User: This patch of the target mixes greasy helix faces with clusters of acidic side chains, some basic ones and an exposed tryptophan. A binder has to bury oil and satisfy charge at once. The target is lysozyme from Cyanophyceae, and the binder is a nanobody whose three variable loops, CDR1 to CDR3, do most of the touching. Both chains are numbered sequentially from their first residue.

Target, lysozyme: MGYGHTGTVKSGMKITEAQAEQRLKRELKKFEIAVENALKTSVNDNQFSALVSFTFNLGSDNLRRSTLLQLLNNGKTQQAADEFLKWNQAGRQVLKGLTFRRQAERALFLGEDWRPFRDDNG

Starting nanobody, the first template: QVQLQESGGGLVEAGGSLRLSCLGSGLIAFLLKAGWFRQAPGKEREFVASIGKRDGSTNYADSVKGRFTISRDNAKNTVYLQMSSLKPEDTAVYYCAGLAYSLERVWGQGTQVTVSS

Co-folded model of the target and the binder:
């Protein structure tokens, strides 16, 4: 699945493939920057990657207000890991796909091996 | 969408070296992490090495530390695994893997490395 589609190019504007890729890089970098700006403590690459995934999916405002971030910034790493699991709703409905993604984010955050987030039949 | 293609595998004598390459069809910069896994006959696929987006963010399995080096060249859109001091137990199919921002894992097709004694 690509990160861009025809909807990301403004009508009446012509840009090269290289320019479109550069714009996508900037968009993705925004989520990385948001995580970096929110952290007040050091994290390893797995923890960083999990937080970027969370922020990419849920937005930087949700990261900033989360109990997850508060706990992490206060050194409560295991409790922060469990907070991922709470972010599994769209509206007021728990979605199995979100639950699975949060579980994958938690596992990555805790240093477990890479796994697909769509392992949802168990 | 990033697709991954490995190259550089082959037959090598124990103590020798190989350099594996993993070329992306889309930008590897669109991956949170890239890495290498391997699978020997009759065994589960195991982690070998990874490289993240942050500077200095490499990780290695204990069995390869000091012998293998992962690196990335964004200009060539390629991830490398430099393997040195190869042993027969390193014989496996080596897979390049990437971790998307969604945490979906993308895989290459694999390249065979055979280390003879």
């Amino acid at each position: 699945m690509g990160y861009g589609h025809t909807g990301t190019v403004k009508s009446g504007m012509k840009i090269t493939e290289a320019q479109a890729e550069q714009r996508l890089k900037r968009e993705l970098k925004k989520f990385e920057i948001a995580v970096e700006n929110a952290l007040k403590t050091s994290v390893n690459d797995n923890q960083f990657s999990a937080l970027v995934s969370f922020t990419f999916n849920l937005g930087s405002d949700n990261l900033r207000r989360s109990t997850l971030l508060q706990l992490l910034n206060n050194g409560k790493t295991q409790q922060a890991a469990d907070e991922f699991l709470k972010w599994n709703q769209a509206g007021r409905q728990v979605l199995k796909g979100l639950t699975f993604r949060r579980q994958a984010e938690r596992a990555l955050f805790l240093g477990e091996d890479w796994r697909p987030f769509r392992d949802d039949n168990g | 969408q990033v697709q991954l293609q490995e190259s550089g595998g082959g037959l090598v004598e124990a103590g020798g070296s190989l350099r594996l390459s993993c070329l992306g069809s889309g930008l590897i910069a669109f991956l949170l992490k890239a890495g290498w896994f391997r699978q020997a006959p009759g065994k589960e696929r195991e982690f070998v090495a990874s490289i993240g987006k942050r500077d200095g963010s490499t990780n290695y399995a204990d069995s390869v530390k000091g012998r293998f080096t992962i690196s990335r060249d964004n200009a060539k859109n390629t991830v490398y695994l430099q393997m040195s001091s190869l042993k027969p137990e390193d014989t496996a199919v080596y897979y390049c893997a990437g971790l998307a921002y969604s945490l979906e894992r993308v895989w290459g097709q694999g390249t065979q490395v055979t280390v003879s004694s």

Expert: One caution first: a structure prediction model supplies every structure and every outcome here, and no assay has measured binding. Each trial is compared with the template, the best design so far.

User: Start with two replacements together: Gly35 to Ser at the end of CDR1 and Ser102 to Gly in CDR3. What happens?

Expert: The pair comes out far behind in the prediction, so the template stays. Gly35 only grazes the target's Trp114 and Ser102 only grazes its Arg101, yet with both changed the model finds no placement it trusts. Such slight contacts don't explain so large a fall, and the two replacements can't be told apart.

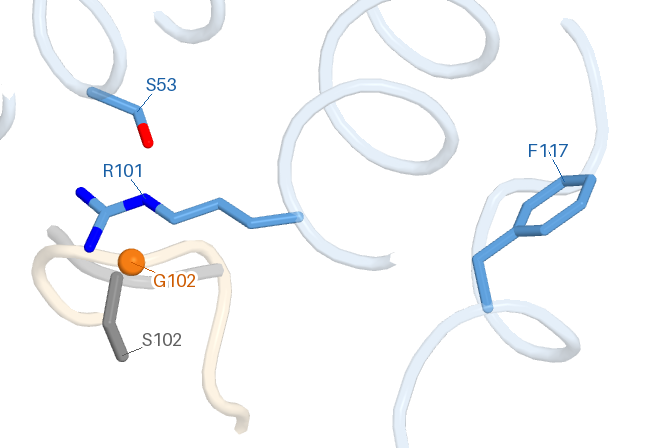
Ser102 to Gly, with the old side chain in gray, the new one in orange and the target's Ser53, Arg101 and Phe117 in blue. Throughout, dashed lines are the polar contacts of just the one model drawn; the discussion ignores those that don't recur across predictions.

User: Now three at once: Gly52 to Asn and Arg54 to Lys in CDR2, with Leu103 to Ala in CDR3.

Expert: Far behind again, and not carried forward. In the template, Arg54 forms a salt bridge with the target's Glu36, and Leu103 lies against its Ser53, Ala104 and Glu105. The triple loses any dependable pose. Alanine offers less greasy surface than leucine, which may contribute, but nothing here isolates it.

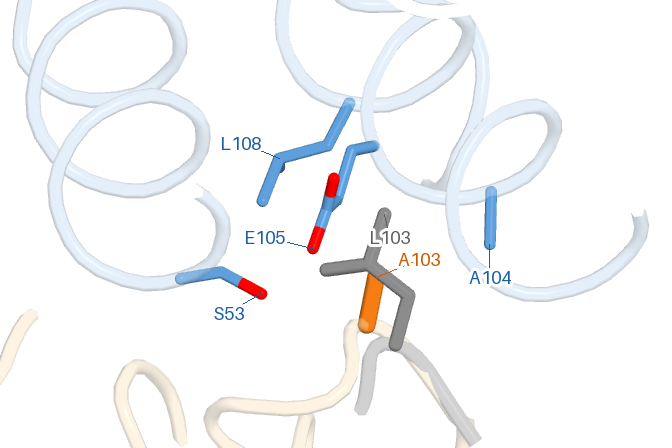
Leu103 to Ala, drawn with the target's Ser53, Ala104, Glu105 and Leu108.

User: Take Tyr101, in the middle of CDR3, and remove only its hydroxyl: Tyr101 to Phe.

Expert: That comes out plainly behind in the prediction, and the template is kept. The ring still covers the target's Leu28, Val52 and Phe56, but the hydrogen bond to its Glu32 is gone, as is a backbone hydrogen bond to its Ser53. The likely reason is that phenylalanine keeps the grease but leaves the acid without its polar partner.

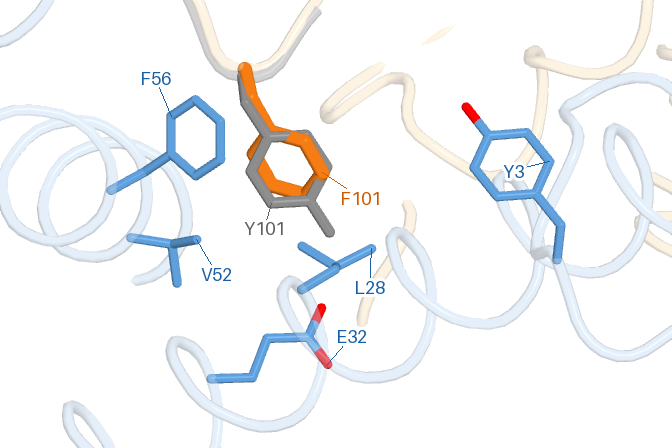
Tyr101 to Phe, beside the target's Tyr3, Leu28, Glu32, Val52 and Phe56.

User: And Ala34 to Val, a slightly larger greasy residue in CDR1?

Expert: It finishes about level with the template, which stays. Val34 grazes the target's Trp114 just as Ala34 did, so the added bulk seems to buy nothing. Elsewhere, the binder's Asp55 now comes near the target's Asp45, an unfavorable pairing of like charges, and Lys53 and Ser57 each give up a packing contact.

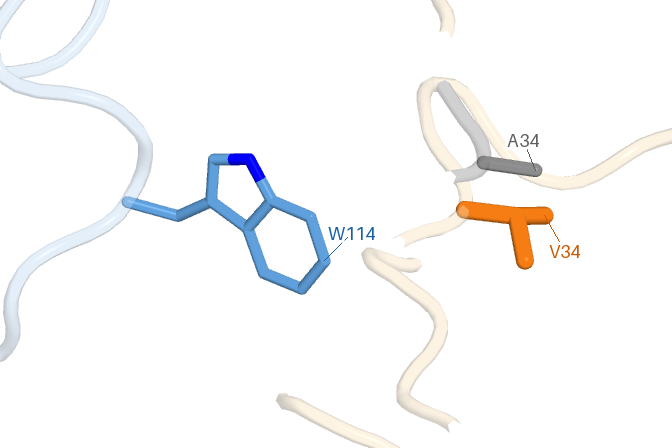
Ala34 to Val, next to the target's Trp114.

User: Next, two larger side chains shrink to serine: Leu32 in CDR1 and Tyr101 in CDR3.

Expert: The double replacement falls far behind, with no believable pose left, and is dropped. Leu32 had covered the target's Val52, and Tyr101 had covered Leu28, Val52 and Phe56 while bonding to Glu32. Small, polar serines probably can't replace that greasy cover, though the shares of the two changes stay unknown.

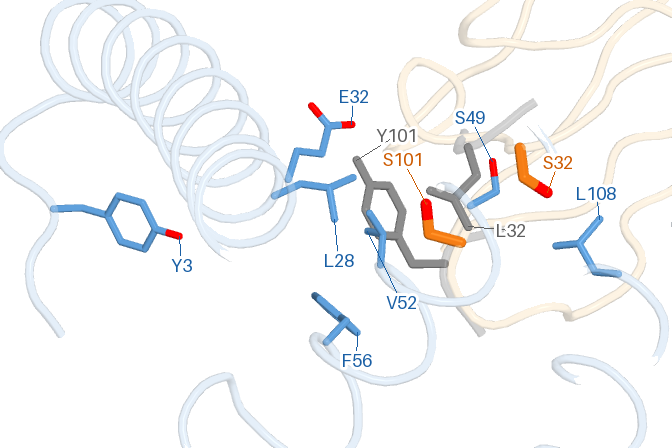
Tyr101 to Ser and Leu32 to Ser, with the target's Tyr3, Leu28, Glu32, Ser49, Val52, Phe56 and Leu108.

User: Try more bulk instead: Gly35 to Leu, Leu99 to Ile and Ser102 to Tyr.

Expert: This trio also lands far behind, and the template is unchanged. Leu99 rests on the target's Trp114 in the template, while Gly35 and Ser102 make only slight contact. Once all three change, the model no longer commits to an arrangement. Crowding from the two much larger side chains is possible, but the contacts can't confirm it.

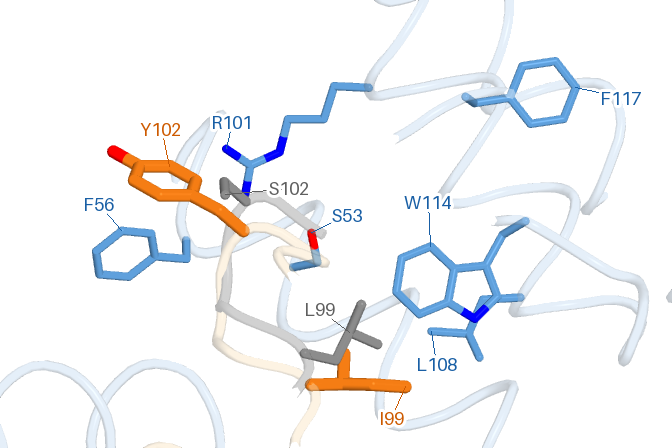
Ser102 to Tyr and Leu99 to Ile, near the target's Ser53, Phe56, Arg101, Leu108, Trp114 and Phe117.

User: A single replacement in CDR2, then: Gly52 to His.

Expert: On its own, it comes out far behind in the prediction, so glycine remains. Gly52 merely grazes the target's Asp45, and with histidine there the predicted pose becomes unreliable. Glycine has no side chain, so the sudden bulk may not fit this template, but the contacts don't show why.

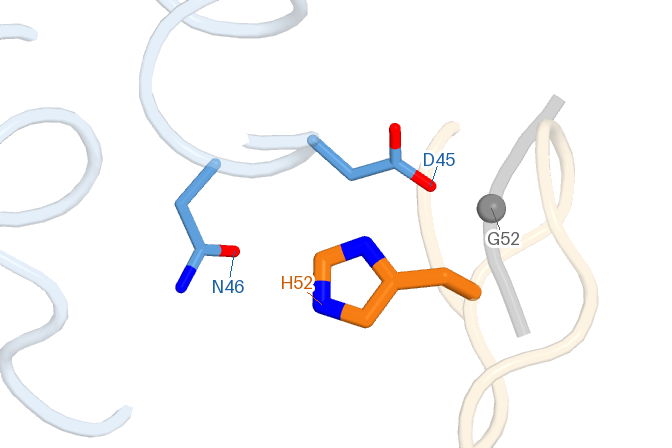
Gly52 to His, with the target's Asp45 and Asn46.

User: What about Leu32 to Asn, which swaps grease for an amide in CDR1?

Expert: Behind, though not by the widest margin, and it is not kept. Asn32 gains a hydrogen bond to the target's Ser49 but gives up Leu32's packing on Val52. The whole pose shifts, and Phe30 loses its contacts with Glu21 and Lys25. One polar bond apparently doesn't repay the lost greasy contact.

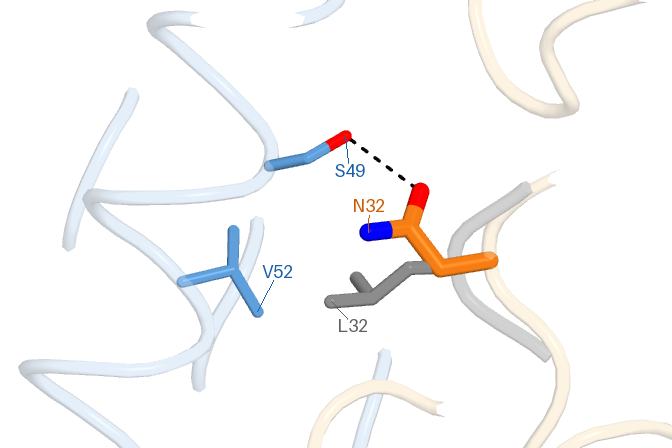
Leu32 to Asn, beside the target's Ser49 and Val52.

User: Now a pair: Gly52 to Lys in CDR2 and Leu103 to His in CDR3.

Expert: Far behind, and the template holds. A lysine near the target's Asp45 sounds attractive on charge alone, but the model reaches no firm pose with the pair. Histidine is also more polar than the leucine that lay on Ser53, Ala104 and Glu105. Either change could be responsible.

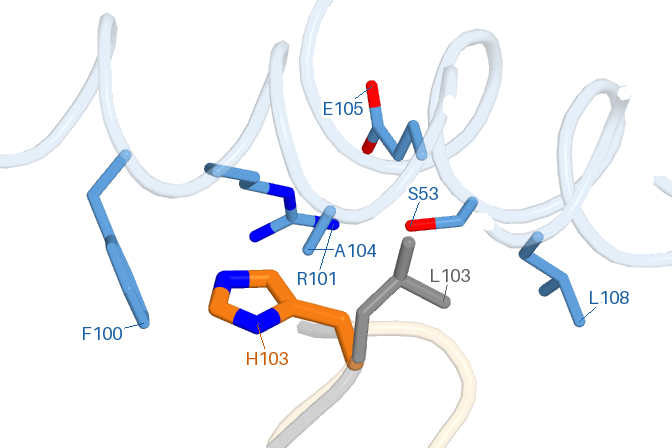
Leu103 to His, with the target's Ser53, Phe100, Arg101, Ala104, Glu105 and Leu108.

User: Arg54 to Leu in CDR2, together with Ser102 to Trp in CDR3?

Expert: This pair, too, drops far behind and is discarded. Arg54 had bridged to the target's Glu36, bonded to the backbone of Val43 and packed on Phe48. Leucine can't carry the charge, and tryptophan is far larger than serine. With the pose lost, the prediction can't say which matters more.

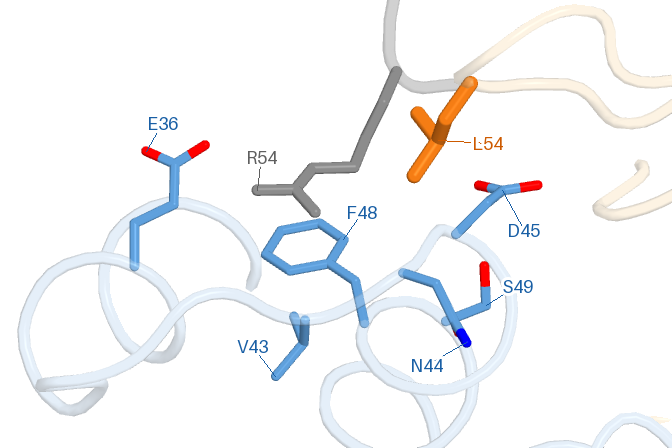
Arg54 to Leu, facing the target's Glu36, Val43, Asn44, Asp45, Phe48 and Ser49.

User: Then two basic residues change together: Lys33 to Glu in CDR1 and Arg54 to His in CDR2.

Expert: It comes out far behind in the prediction, leaving the template as it was. Lys33 had paired with the target's Asp45 and bonded to Asn46. Glutamate would set a negative charge near that aspartate, a plausible source of repulsion. Arg54 changed as well, however, so the blame can't be assigned.

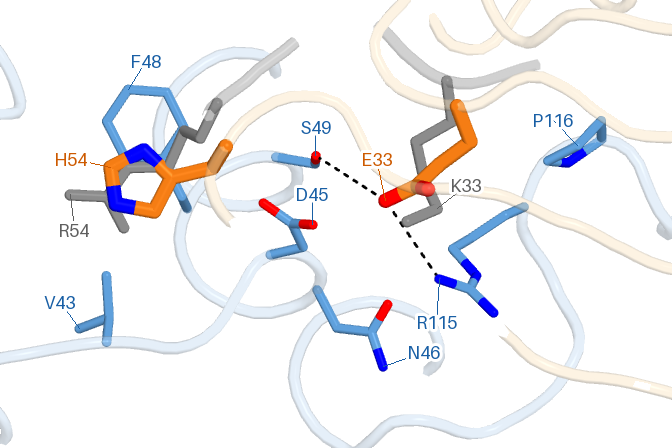
Arg54 to His and Lys33 to Glu, with the target's Val43, Asp45, Asn46, Phe48, Ser49, Arg115 and Pro116.

User: What if an acid in CDR2 becomes greasy: Asp55 to Leu, alone?

Expert: It comes out ahead, and this design becomes the new template. Asp55 had no steady contact with the target. Leu55 packs on the target's Asp45 and its backbone bonds there too, joined by the backbones of Gly56 and Ser57. Lys33 loses its salt bridge with Asp45, so there is a cost. Removing a negative charge from an acidic neighborhood probably helps.

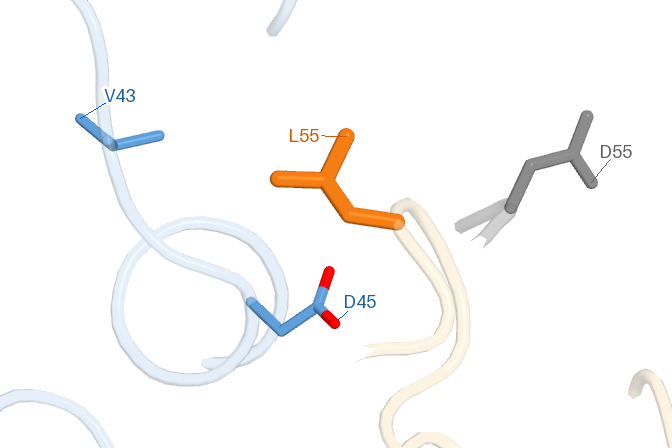
Asp55 to Leu, near the target's Val43 and Asp45.

User: On that new template, try Leu103 to Phe in CDR3.

Expert: The larger ring leaves the design behind, so Leu103 stays. Phe103 keeps the contacts with the target's Ser53, Ala104 and Glu105 and adds Leu108. Meanwhile Phe47, in the framework, loses Trp114, and Tyr101 loses its backbone bond to Ser53. The extra size may cost more at its neighbors than it earns locally.

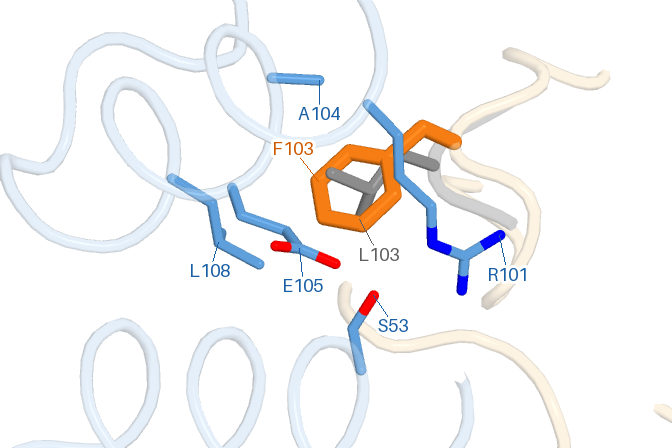
Leu103 to Phe, with the target's Ser53, Arg101, Ala104, Glu105 and Leu108.

User: Three more together: Leu32 to Phe in CDR1, with Gly52 to Phe and Arg54 to His in CDR2.

Expert: Together they come out ahead, and all three enter the template. The pose shifts. Phe32 covers the target's Ser49 and Leu108, Phe52 packs on Asp45 and Asn46, and His54 keeps Arg54's contact with Phe48 but not its salt bridge with Glu36. Added aromatic surface may outweigh the lost charge pair, but no single replacement earns the credit.

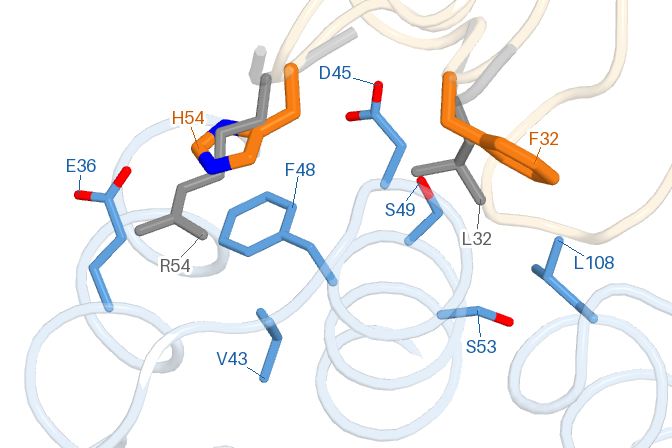
Arg54 to His and Leu32 to Phe, with the target's Glu36, Val43, Asp45, Phe48, Ser49, Ser53 and Leu108.

User: From there, Phe52 to Leu in CDR2, plus Gly98 to Lys and Leu103 to Phe in CDR3?

Expert: This set comes out behind and is not adopted. Leu52 still packs on the target's Asp45 and Asn46, Lys98 only grazes Phe117, and Phe103 makes fuller contact than Leu103 did. But Lys53 loses its salt bridge with the target's Glu32, and Tyr101 loses its hydrogen bond to that same acid. Those polar losses are a likely cause, whichever replacement brings them on.

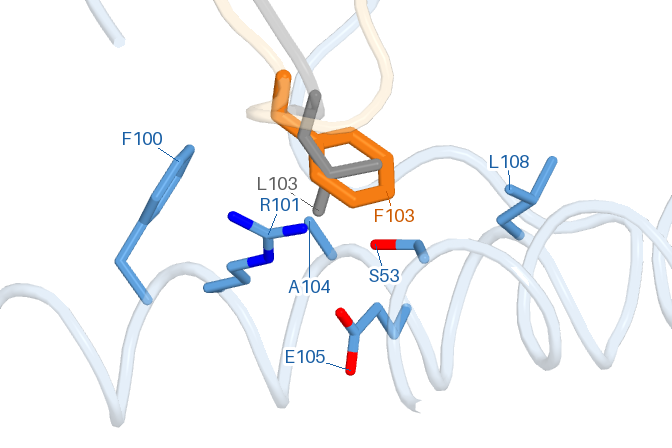
Leu103 to Phe, beside the target's Ser53, Phe100, Arg101, Ala104, Glu105 and Leu108.

User: Let me isolate one of those: Leu103 to Phe alone, on the same template.

Expert: Alone, it runs about even with the template, which is retained. Phe103 packs on the target's Ala104, Glu105 and Leu108, and Tyr101 gains contact with Ser53. The additional contact seems to bring no net benefit. It also suggests that the previous shortfall needed Leu52, Lys98 or the combination.

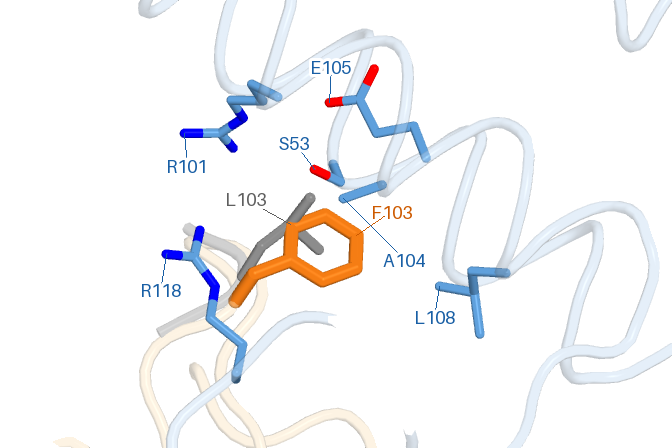
Leu103 to Phe, with the target's Ser53, Arg101, Ala104, Glu105, Leu108 and Arg118.

User: Now two acids go in: Ala29 to Glu in CDR1 and Leu99 to Glu in CDR3.

Expert: The pair comes out ahead in the prediction and is carried forward. Ala29 had only grazed the target's Leu28, whereas Glu29 forms a salt bridge with Lys25. Glu99 still packs on Trp114 as Leu99 did, and adds a hydrogen bond to it. Opposite charges at Lys25 offer a sensible reason, but the two replacements are not separated.

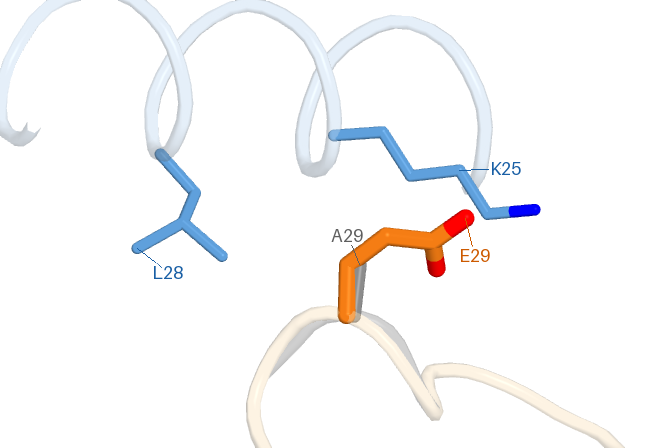
Ala29 to Glu, with the target's Lys25 and Leu28.

User: Where does that leave the design?

Expert: This template is the overall best, predicted to be far ahead of the starting nanobody. It carries Ala29 to Glu, Leu32 to Phe, Gly52 to Phe, Arg54 to His, Asp55 to Leu and Leu99 to Glu.

Final nanobody: QVQLQESGGGLVEAGGSLRLSCLGSGLIEFLFKAGWFRQAPGKEREFVASIFKHLGSTNYADSVKGRFTISRDNAKNTVYLQMSSLKPEDTAVYYCAGEAYSLERVWGQGTQVTVSS

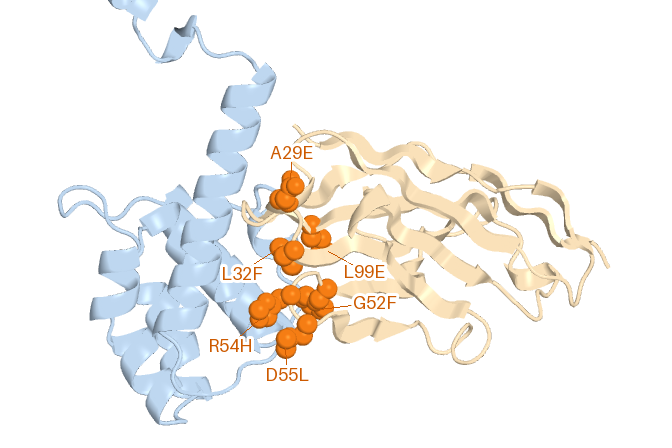
The whole final complex, with the target in pale blue, the binder in pale orange and the side chains that differ from the start as orange spheres.

User: So what does this target want from a binder?

Expert: The predictions favor a greasy, aromatic center with charges matched around it. Tyr101 is the clearest anchor: it needs both its ring, for the target's Leu28 and Val52, and its hydroxyl, for Glu32. Position 32 favors grease. Asparagine alone falls behind, while phenylalanine appears in a successful trio.

Near the target's Asp45, avoid an acid at position 55, where leucine helps by itself. Position 52 depends on context: histidine alone fails in the starting design, yet phenylalanine is accepted later alongside other changes. Histidine at 54 likewise fails in one combination and succeeds in another, so neither is a rule.

Around the rim, match charge with charge. Lys53 pairs with the target's Glu32, and Glu29 with its Lys25. Glu99 suits Trp114 in the final design, though its own share of the gain is unknown.

Leucine is enough at 103, since phenylalanine never improves on it. Keeping Gly35 and Ser102 is the cautious choice, because every set that changes them fails, though neither was tested alone. One blemish remains: the binder's Arg105 sits close to the target's Arg115, a pairing of like charges that none of these trials addresses.